# Substitutions in a minibinder designed against a PRC-barrel protein

The starting design was a 78-residue minibinder modelled against a PRC-barrel domain-containing protein from Rubrobacteraceae.

Target sequence: MEEANDRSDNPYTQLEGYSLTDASGEDVGEIEDTVYDAPSDVLKYVVVRGRAIPADQIRVDAEDQRVSVPYDAMTIESAPRIEETSGDFDDTVREHYDDYG

Starting design: SPSDLMIIDRIYLFRKRGGRYGFIARYRAGEVEVIRIPASDTARESLRAVTLALIERANPRIRRFLERFMRREGLKRR

This is the structural model for those sequences.
């Protein structure tokens, strides 16, 4: 039976709970948040252990509920924390991953 | 407030495990506000109130998004 009032028509990718692996295949942790640009509904970041990771280069394996990114675990673990959003968050994250450290 | 610098010029929607929402609002003056809605049996009412407050300070594109969000999430009527 169709759930007439469920949230299934949500345009957001439902990646929360997926595991995330780094460029070498190392498991970094579970995605706890997804972050969308409001006007466009474009997925901008996934968040693992409080760290924002750009979503423009992710690869999703829905069968295994796994996401891979082209960044090393050390780069991810030193990235800006989403809870520390003073100043221009986007520029800070972009500079981090452009420099890789 | 006499300052129009409190207009929101960028907003991010974050979605948390369990399907709860929050917002990251950036104001024209450059300030950033992270808005979290605690899990509770009044969480839907809090989300509605926060979203309405953001609409009052949003530029037209963000307002249209927030109104669409409210409709999609069933926040217009209880």
């Amino acid at each position: 039976m169709e759930e007439a009032n469920d949230r299934s028509d949500n345009p957001y990718t439902q990646l929360e709970g997926y595991s995330l692996t780094d460029a070498s295949g190392e498991d970094v942790g579970e995605i706890e948040d997804t972050v969308y640009d409001a006007p466009s509904d474009v997925l901008k970041y996934v968040v693992v252990r409080g760290r924002a990771i750009p979503a423009d280069q992710i690869r999703v394996d829905a069968e295994d509920q796994r996401v891979s990114v082209p960044y090393d675990a050390m780069t991810i673990e030193s990235a800006p924390r989403i809870e520390e959003t003073s100043g221009d968050f986007d520029d800070t994250v972009r500079e981090h991953y452009d420099d890789y450290g | 407030s006499p300052s129009d610098l409190m207009i929101i010029d960028r907003i991010y929607l974050f979605r948390k495990r369990g399907g709860r929402y929050g917002f990251i609002a950036r104001y024209r003056a450059g300030e950033v506000e992270v808005i979290r809605i605690p899990a509770s049996d009044t969480a839907r009412e809090s989300l509605r109130a926060v979203t309405l407050a953001l609409i009052e300070r949003a530029n037209p594109r963000i307002r249209r998004f927030l109104e669409r969000f409210m409709r999609r999430e069933g926040l217009k009527r209880r």

The binder's first strand paired with a target strand, with backbone hydrogen bonds from I11, L13 and R15 to target A38, Y36 and T34. Several basic side chains met acidic target residues, while the binder's third helix rested against target P11, Y12, A38, P39 and D41.

All structures and binding outcomes here were computed, not measured. Each trial altered the best binder so far, called the template, and was compared with it.

## Trial 1: V32L

V32L enlarged a third-strand residue that lay against target G87. Predicted affinity fell sharply. The variant could not be placed reliably on the target, so it is only an inference that leucine was too long for this spot.

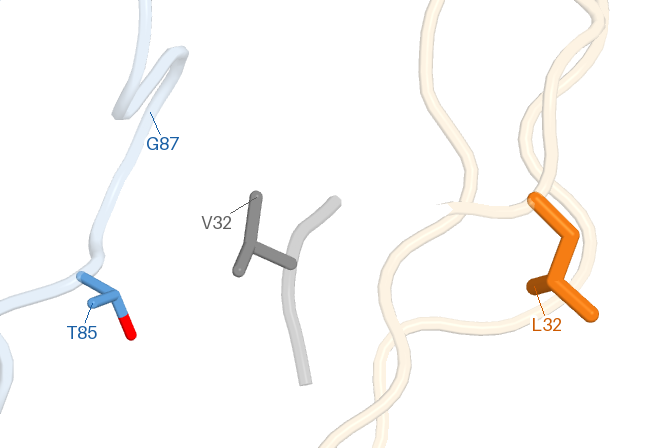
V32L overlaid on the template's pose, with the old side chain gray, the new one orange and target T85 and G87 blue. Here and below, any dashes link polar atoms that lie close in one sampled model; the description keeps to bonds found in a majority of the models.

## Trial 2: R72G

R72G removed a third-helix side chain that touched target P11 and Y12 and hydrogen-bonded to the latter. The variant came out far behind in the prediction, with no dependable binding mode. Glycine cannot supply those contacts and may also have loosened the helix.

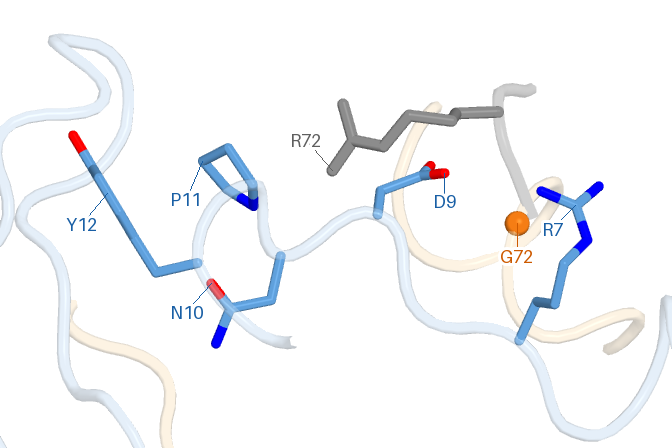
R72G beside target R7, D9, N10, P11 and Y12.

## Trial 3: R10K and F65L

R10K changed the salt-bridge partner of target D90, and F65L replaced a ring resting on target A38, P39 and D41. The pair was predicted to be very damaging. The binder's position became uncertain; either shorter side chain might have lost its reach.

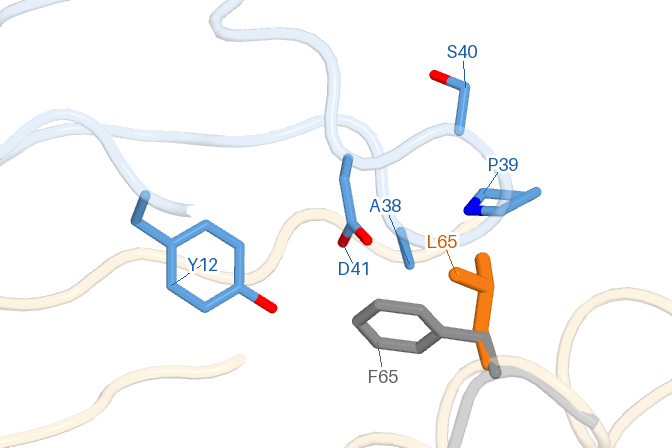
F65L overlaid on the template's pose, near target A38, P39 and D41.

## Trial 4: I11Y and Y21M

I11Y altered the residue paired with target A38, while Y21M altered one touching target Y12. Predicted affinity fell steeply, and no convincing complex emerged. Crowding at position 11 and loss of the ring at 21 were both plausible causes.

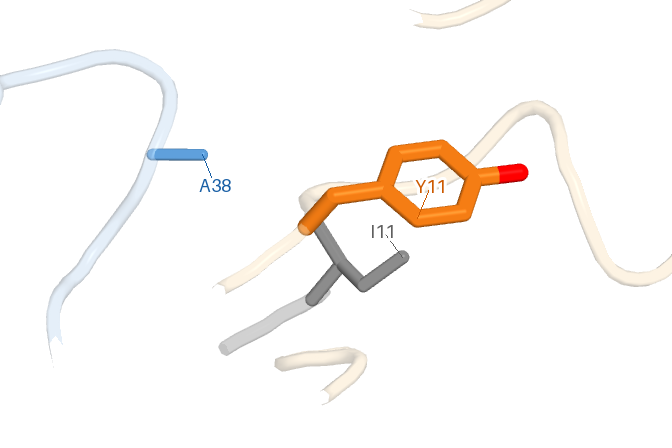
I11Y next to target A38.

## Trial 5: F65W

F65W enlarged the ring lying on target A38, P39 and D41. Predicted affinity rose greatly, and the variant became the template. Tryptophan still covered target A38 and P39 and added hydrogen bonds to the A38 backbone and D41. Binder Y12 and I24 gained contact with target F89, and binder I62 with target P39, although binder R68 lost its salt bridge to target D41. The indole probably helped by combining a broad surface with a hydrogen-bond donor, which phenylalanine lacks.

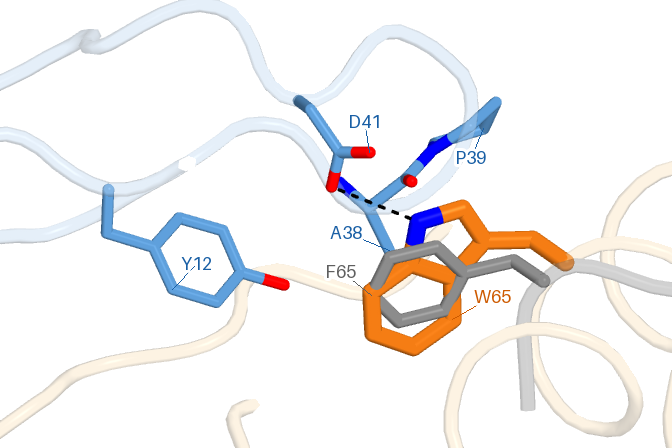
F65W among target Y12, A38, P39 and D41.

## Trial 6: L13I

L13I reshaped a residue that touched target Y12 and paired with the backbone of target Y36. It came out behind in the prediction. Isoleucine kept both interactions and added packing against target Y36, so the contacts did not explain the decline.

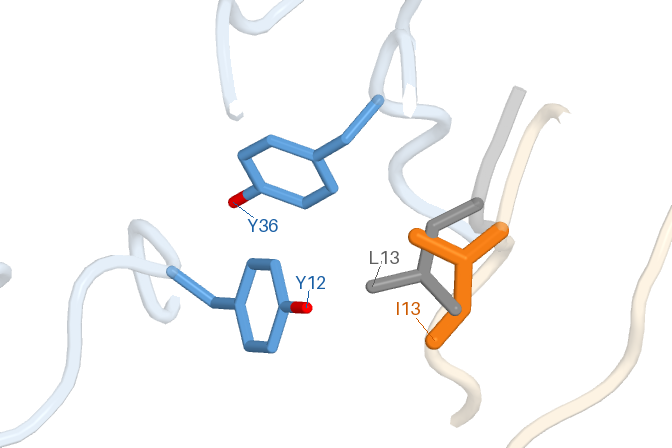
L13I with target Y12 and Y36.

## Trial 7: Y12N

Y12N replaced the binder tyrosine that contacted target V35, K44, F89 and D90 and hydrogen-bonded to D90. The substitution was predicted to be severely damaging. No reliable placement was found, probably because asparagine, though polar, is too small to span that surface.

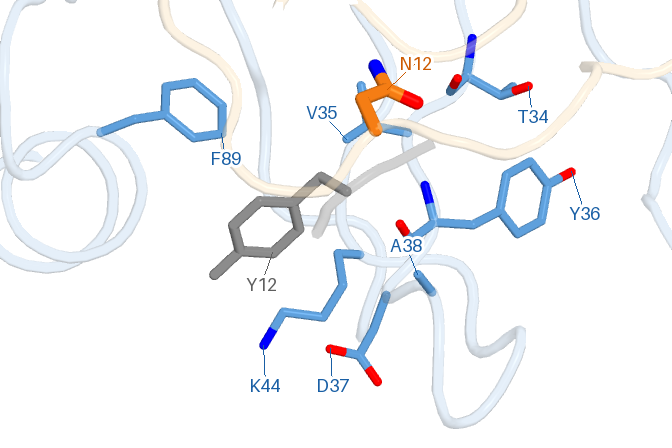
Binder Y12N overlaid on the template's pose, near target V35, K44 and F89.

## Trial 8: R10E and W65Y

R10E reversed a positive charge that, in this template, sat near target K44. W65Y exchanged the ring on target A38, P39 and D41. Together they finished far behind in the prediction. E10 had no lasting partner, and Y65 kept its packing and its bond to target D41 but not that to the A38 backbone. Binder Y12 and I62 also lost packing. The smaller ring, an acid near an acidic surface, or both may have been responsible.

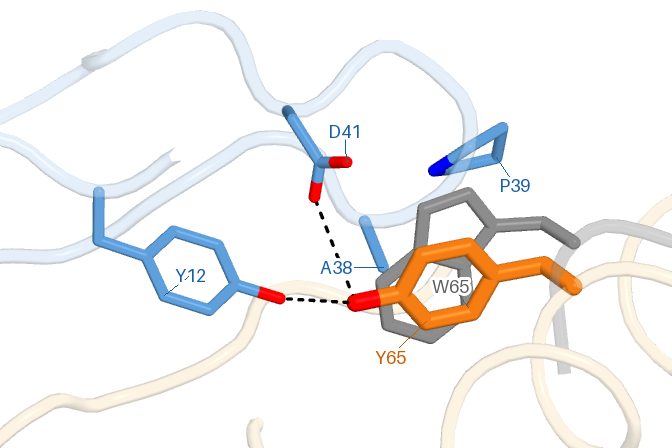
W65Y with target Y12, A38, P39 and D41.

## Trial 9: R17E and R36K

R17E reversed the charge paired with target E30, and R36K shortened a residue bridging target D33 and E83. Predicted affinity fell markedly. E17 held no stable contact, K36 reached only target D33, and packing shifted along the binder's first strand. The two broken salt bridges probably mattered, though their effects were not separated.

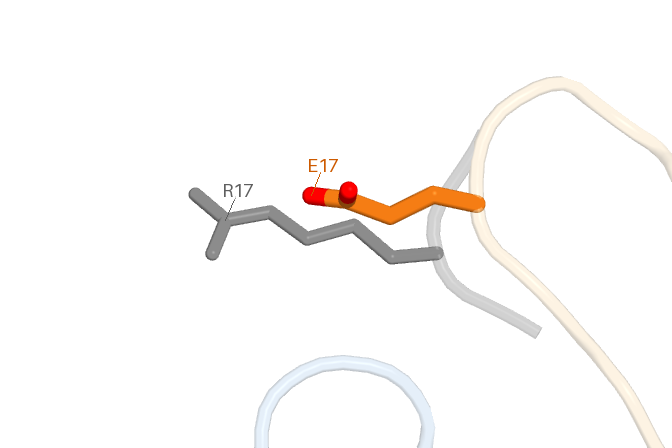
R17E with the template overlaid on the variant's pose, and no target residue near enough to draw.

## Trial 10: F14I and R26V

F14I replaced a ring touching target V35, and R26V replaced a second-strand arginine with no persistent contact in this template. The pair was predicted to be advantageous and was carried forward. I14 lay against target D33, while V26 remained unengaged. Binder R10 gained a salt bridge to target D88 and binder R17 a backbone bond to target E32, although contacts with target F89 and G87 disappeared. Both new residues are β-branched and may have steadied their strands, but neither was tested alone.

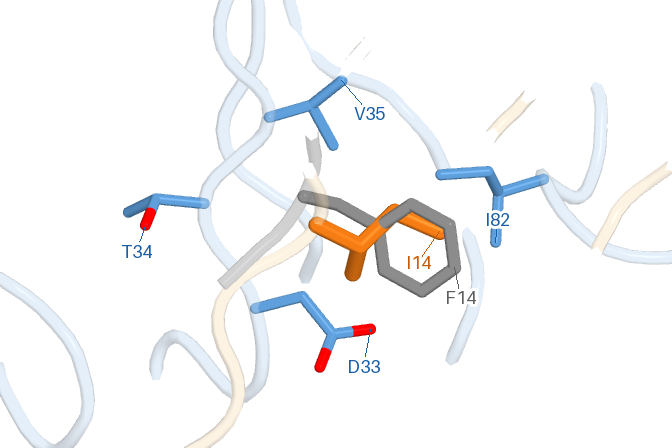
F14I near target D33, T34, V35 and I82.

## Trial 11: V34N and W65L

V34N changed a residue grazing target I82 and E83, and W65L removed the indole bonded to target A38 and D41. A large fall in predicted affinity followed. Neither new residue kept hold of the target, and binder R61 and I62 lost contact with target P39. This suggested a loosened helix anchor, although asparagine may have contributed.

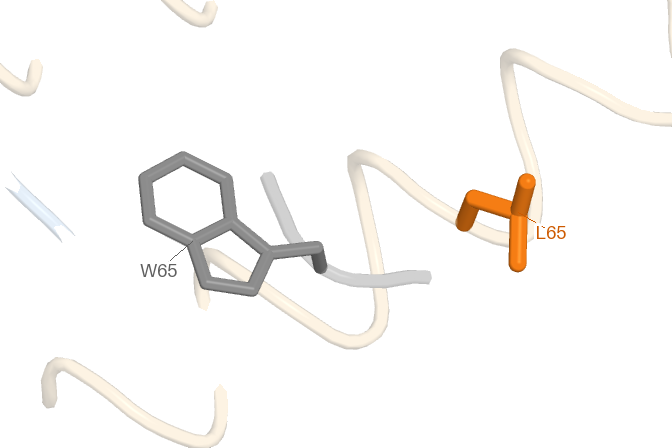
W65L with the template overlaid on the variant's pose, and no target residue within drawing range.

## Trial 12: V32T and T42N

V32T altered a residue in light contact with target T85 and G87, and T42N changed a loop residue with no regular target partner. Predicted affinity was essentially unchanged, and the template stayed. T32 hydrogen-bonded to the backbone of target G87, while binder W65 lost its bond to target A38. Threonine's valine-like size may explain why it fitted where leucine apparently had not.

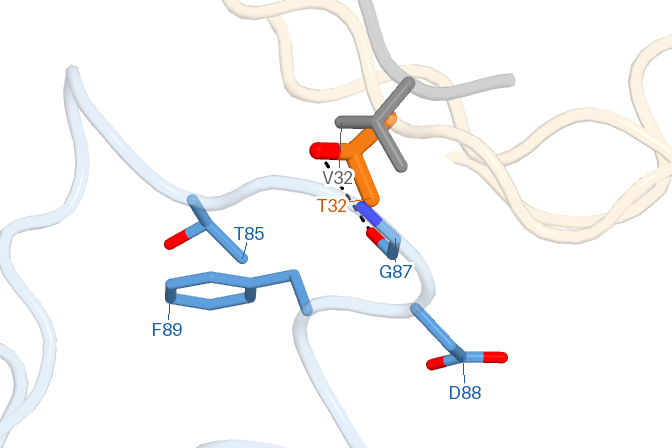
V32T beside target T85, G87, D88 and F89.

## Trial 13: R15K

R15K replaced an arginine that touched target Y12 and Y36, formed a salt bridge with E16 and paired with the T34 backbone. It was predicted to be tolerated, with no clear gain, and was not kept. Lysine preserved the salt bridge and backbone bond, suggesting that either basic residue could serve.

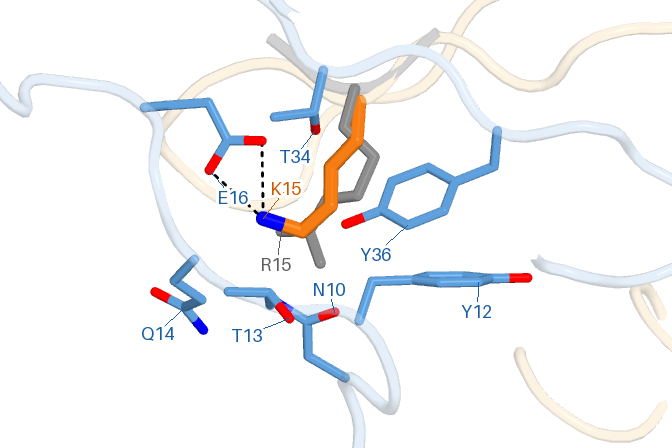
R15K with target residues including Y12, E16, T34 and Y36.

## Trial 14: K16S and R17P

K16S changed a salt-bridge partner of target D33. R17P replaced a residue that touched target E16 and G17, bridged to E30 and bonded to the E32 backbone. The variant came out about level in the prediction and was not adopted. S16 hydrogen-bonded to target D33, and P17 retained only the contact with target E16. The two salt bridges therefore appeared dispensable in this setting.

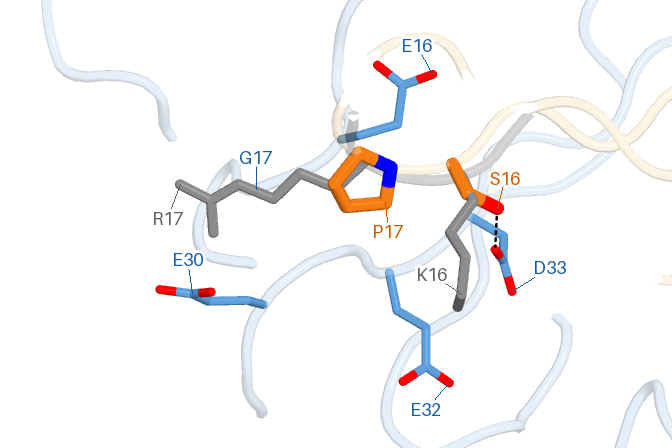
K16S and R17P near target E16, G17, E30, E32 and D33.

## Trial 15: I11L and K16S

I11L reshaped the residue paired with target A38, and K16S again replaced the lysine bridging to target D33. This variant came out ahead in the prediction and became the template. L11 kept its packing and backbone bond, and S16 hydrogen-bonded to target D33, while binder R17 and I62 each lost a contact. The contacts offered no clear explanation. The neutral result of trial 14 hinted at a role for leucine, but neither substitution was isolated.

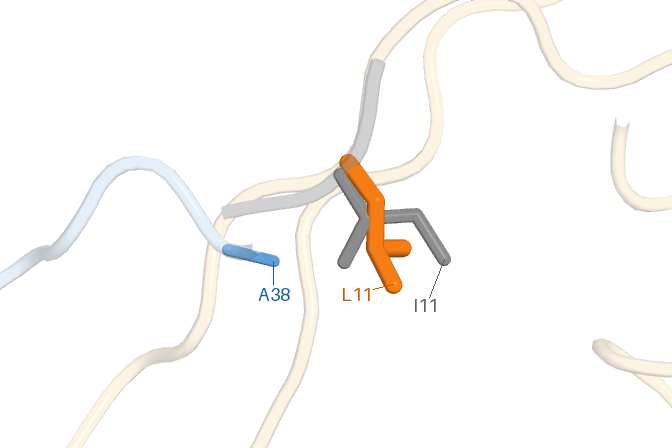
I11L against target A38.

## Trial 16: V34I

V34I lengthened a side chain that only brushed target I82 and E83. Predicted affinity held roughly steady, and the template was retained. I34 settled against target E83, and binder R72 gained a salt bridge to target D41, but these additions apparently counted for little.

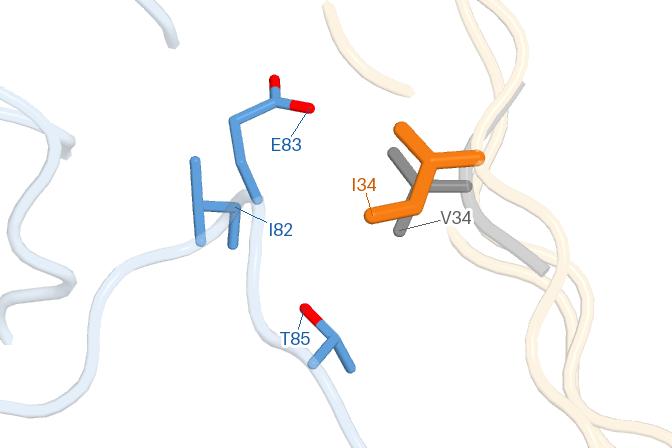
V34I beside target I82, E83 and T85.

## The final design and what the predictions favor

The best design came from trial 15. It carried I11L, F14I, K16S, R26V and F65W, had a confidently modelled interface and came out far ahead of the start in the prediction.

Final design: SPSDLMIIDRLYLIRSRGGRYGFIAVYRAGEVEVIRIPASDTARESLRAVTLALIERANPRIRRWLERFMRREGLKRR

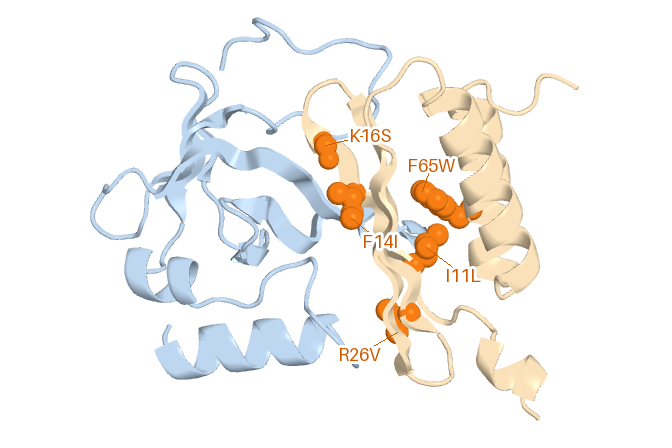
The final complex, with the target pale blue, the binder pale orange and the side chains changed from the start shown as orange spheres.

The predictions favored a binder strand paired through positions 11, 13 and 15 with target A38, Y36 and T34, supported by a helix. Single substitutions gave the clearest preferences: tryptophan at 65 to cover target A38 and P39 and bond to D41, tyrosine at 12 to span target V35, K44 and D90, and arginine at 72 against target P11 and Y12. Leucine was preferred to isoleucine at 13, position 15 accepted arginine or lysine, and position 32 suited a valine-sized side chain.

Evidence from paired substitutions was less direct. It supported aliphatic residues at binder positions 11, 14 and 26 and arginines at 10 and 36 facing target acids, while serine sufficed at 16. The predictions argued against small residues at 12 or 72 and leucine at 32. More tentatively, they argued against leucine or tyrosine at 65, a bulky ring at 11, and negative charge at 10 or 17 near this acidic surface.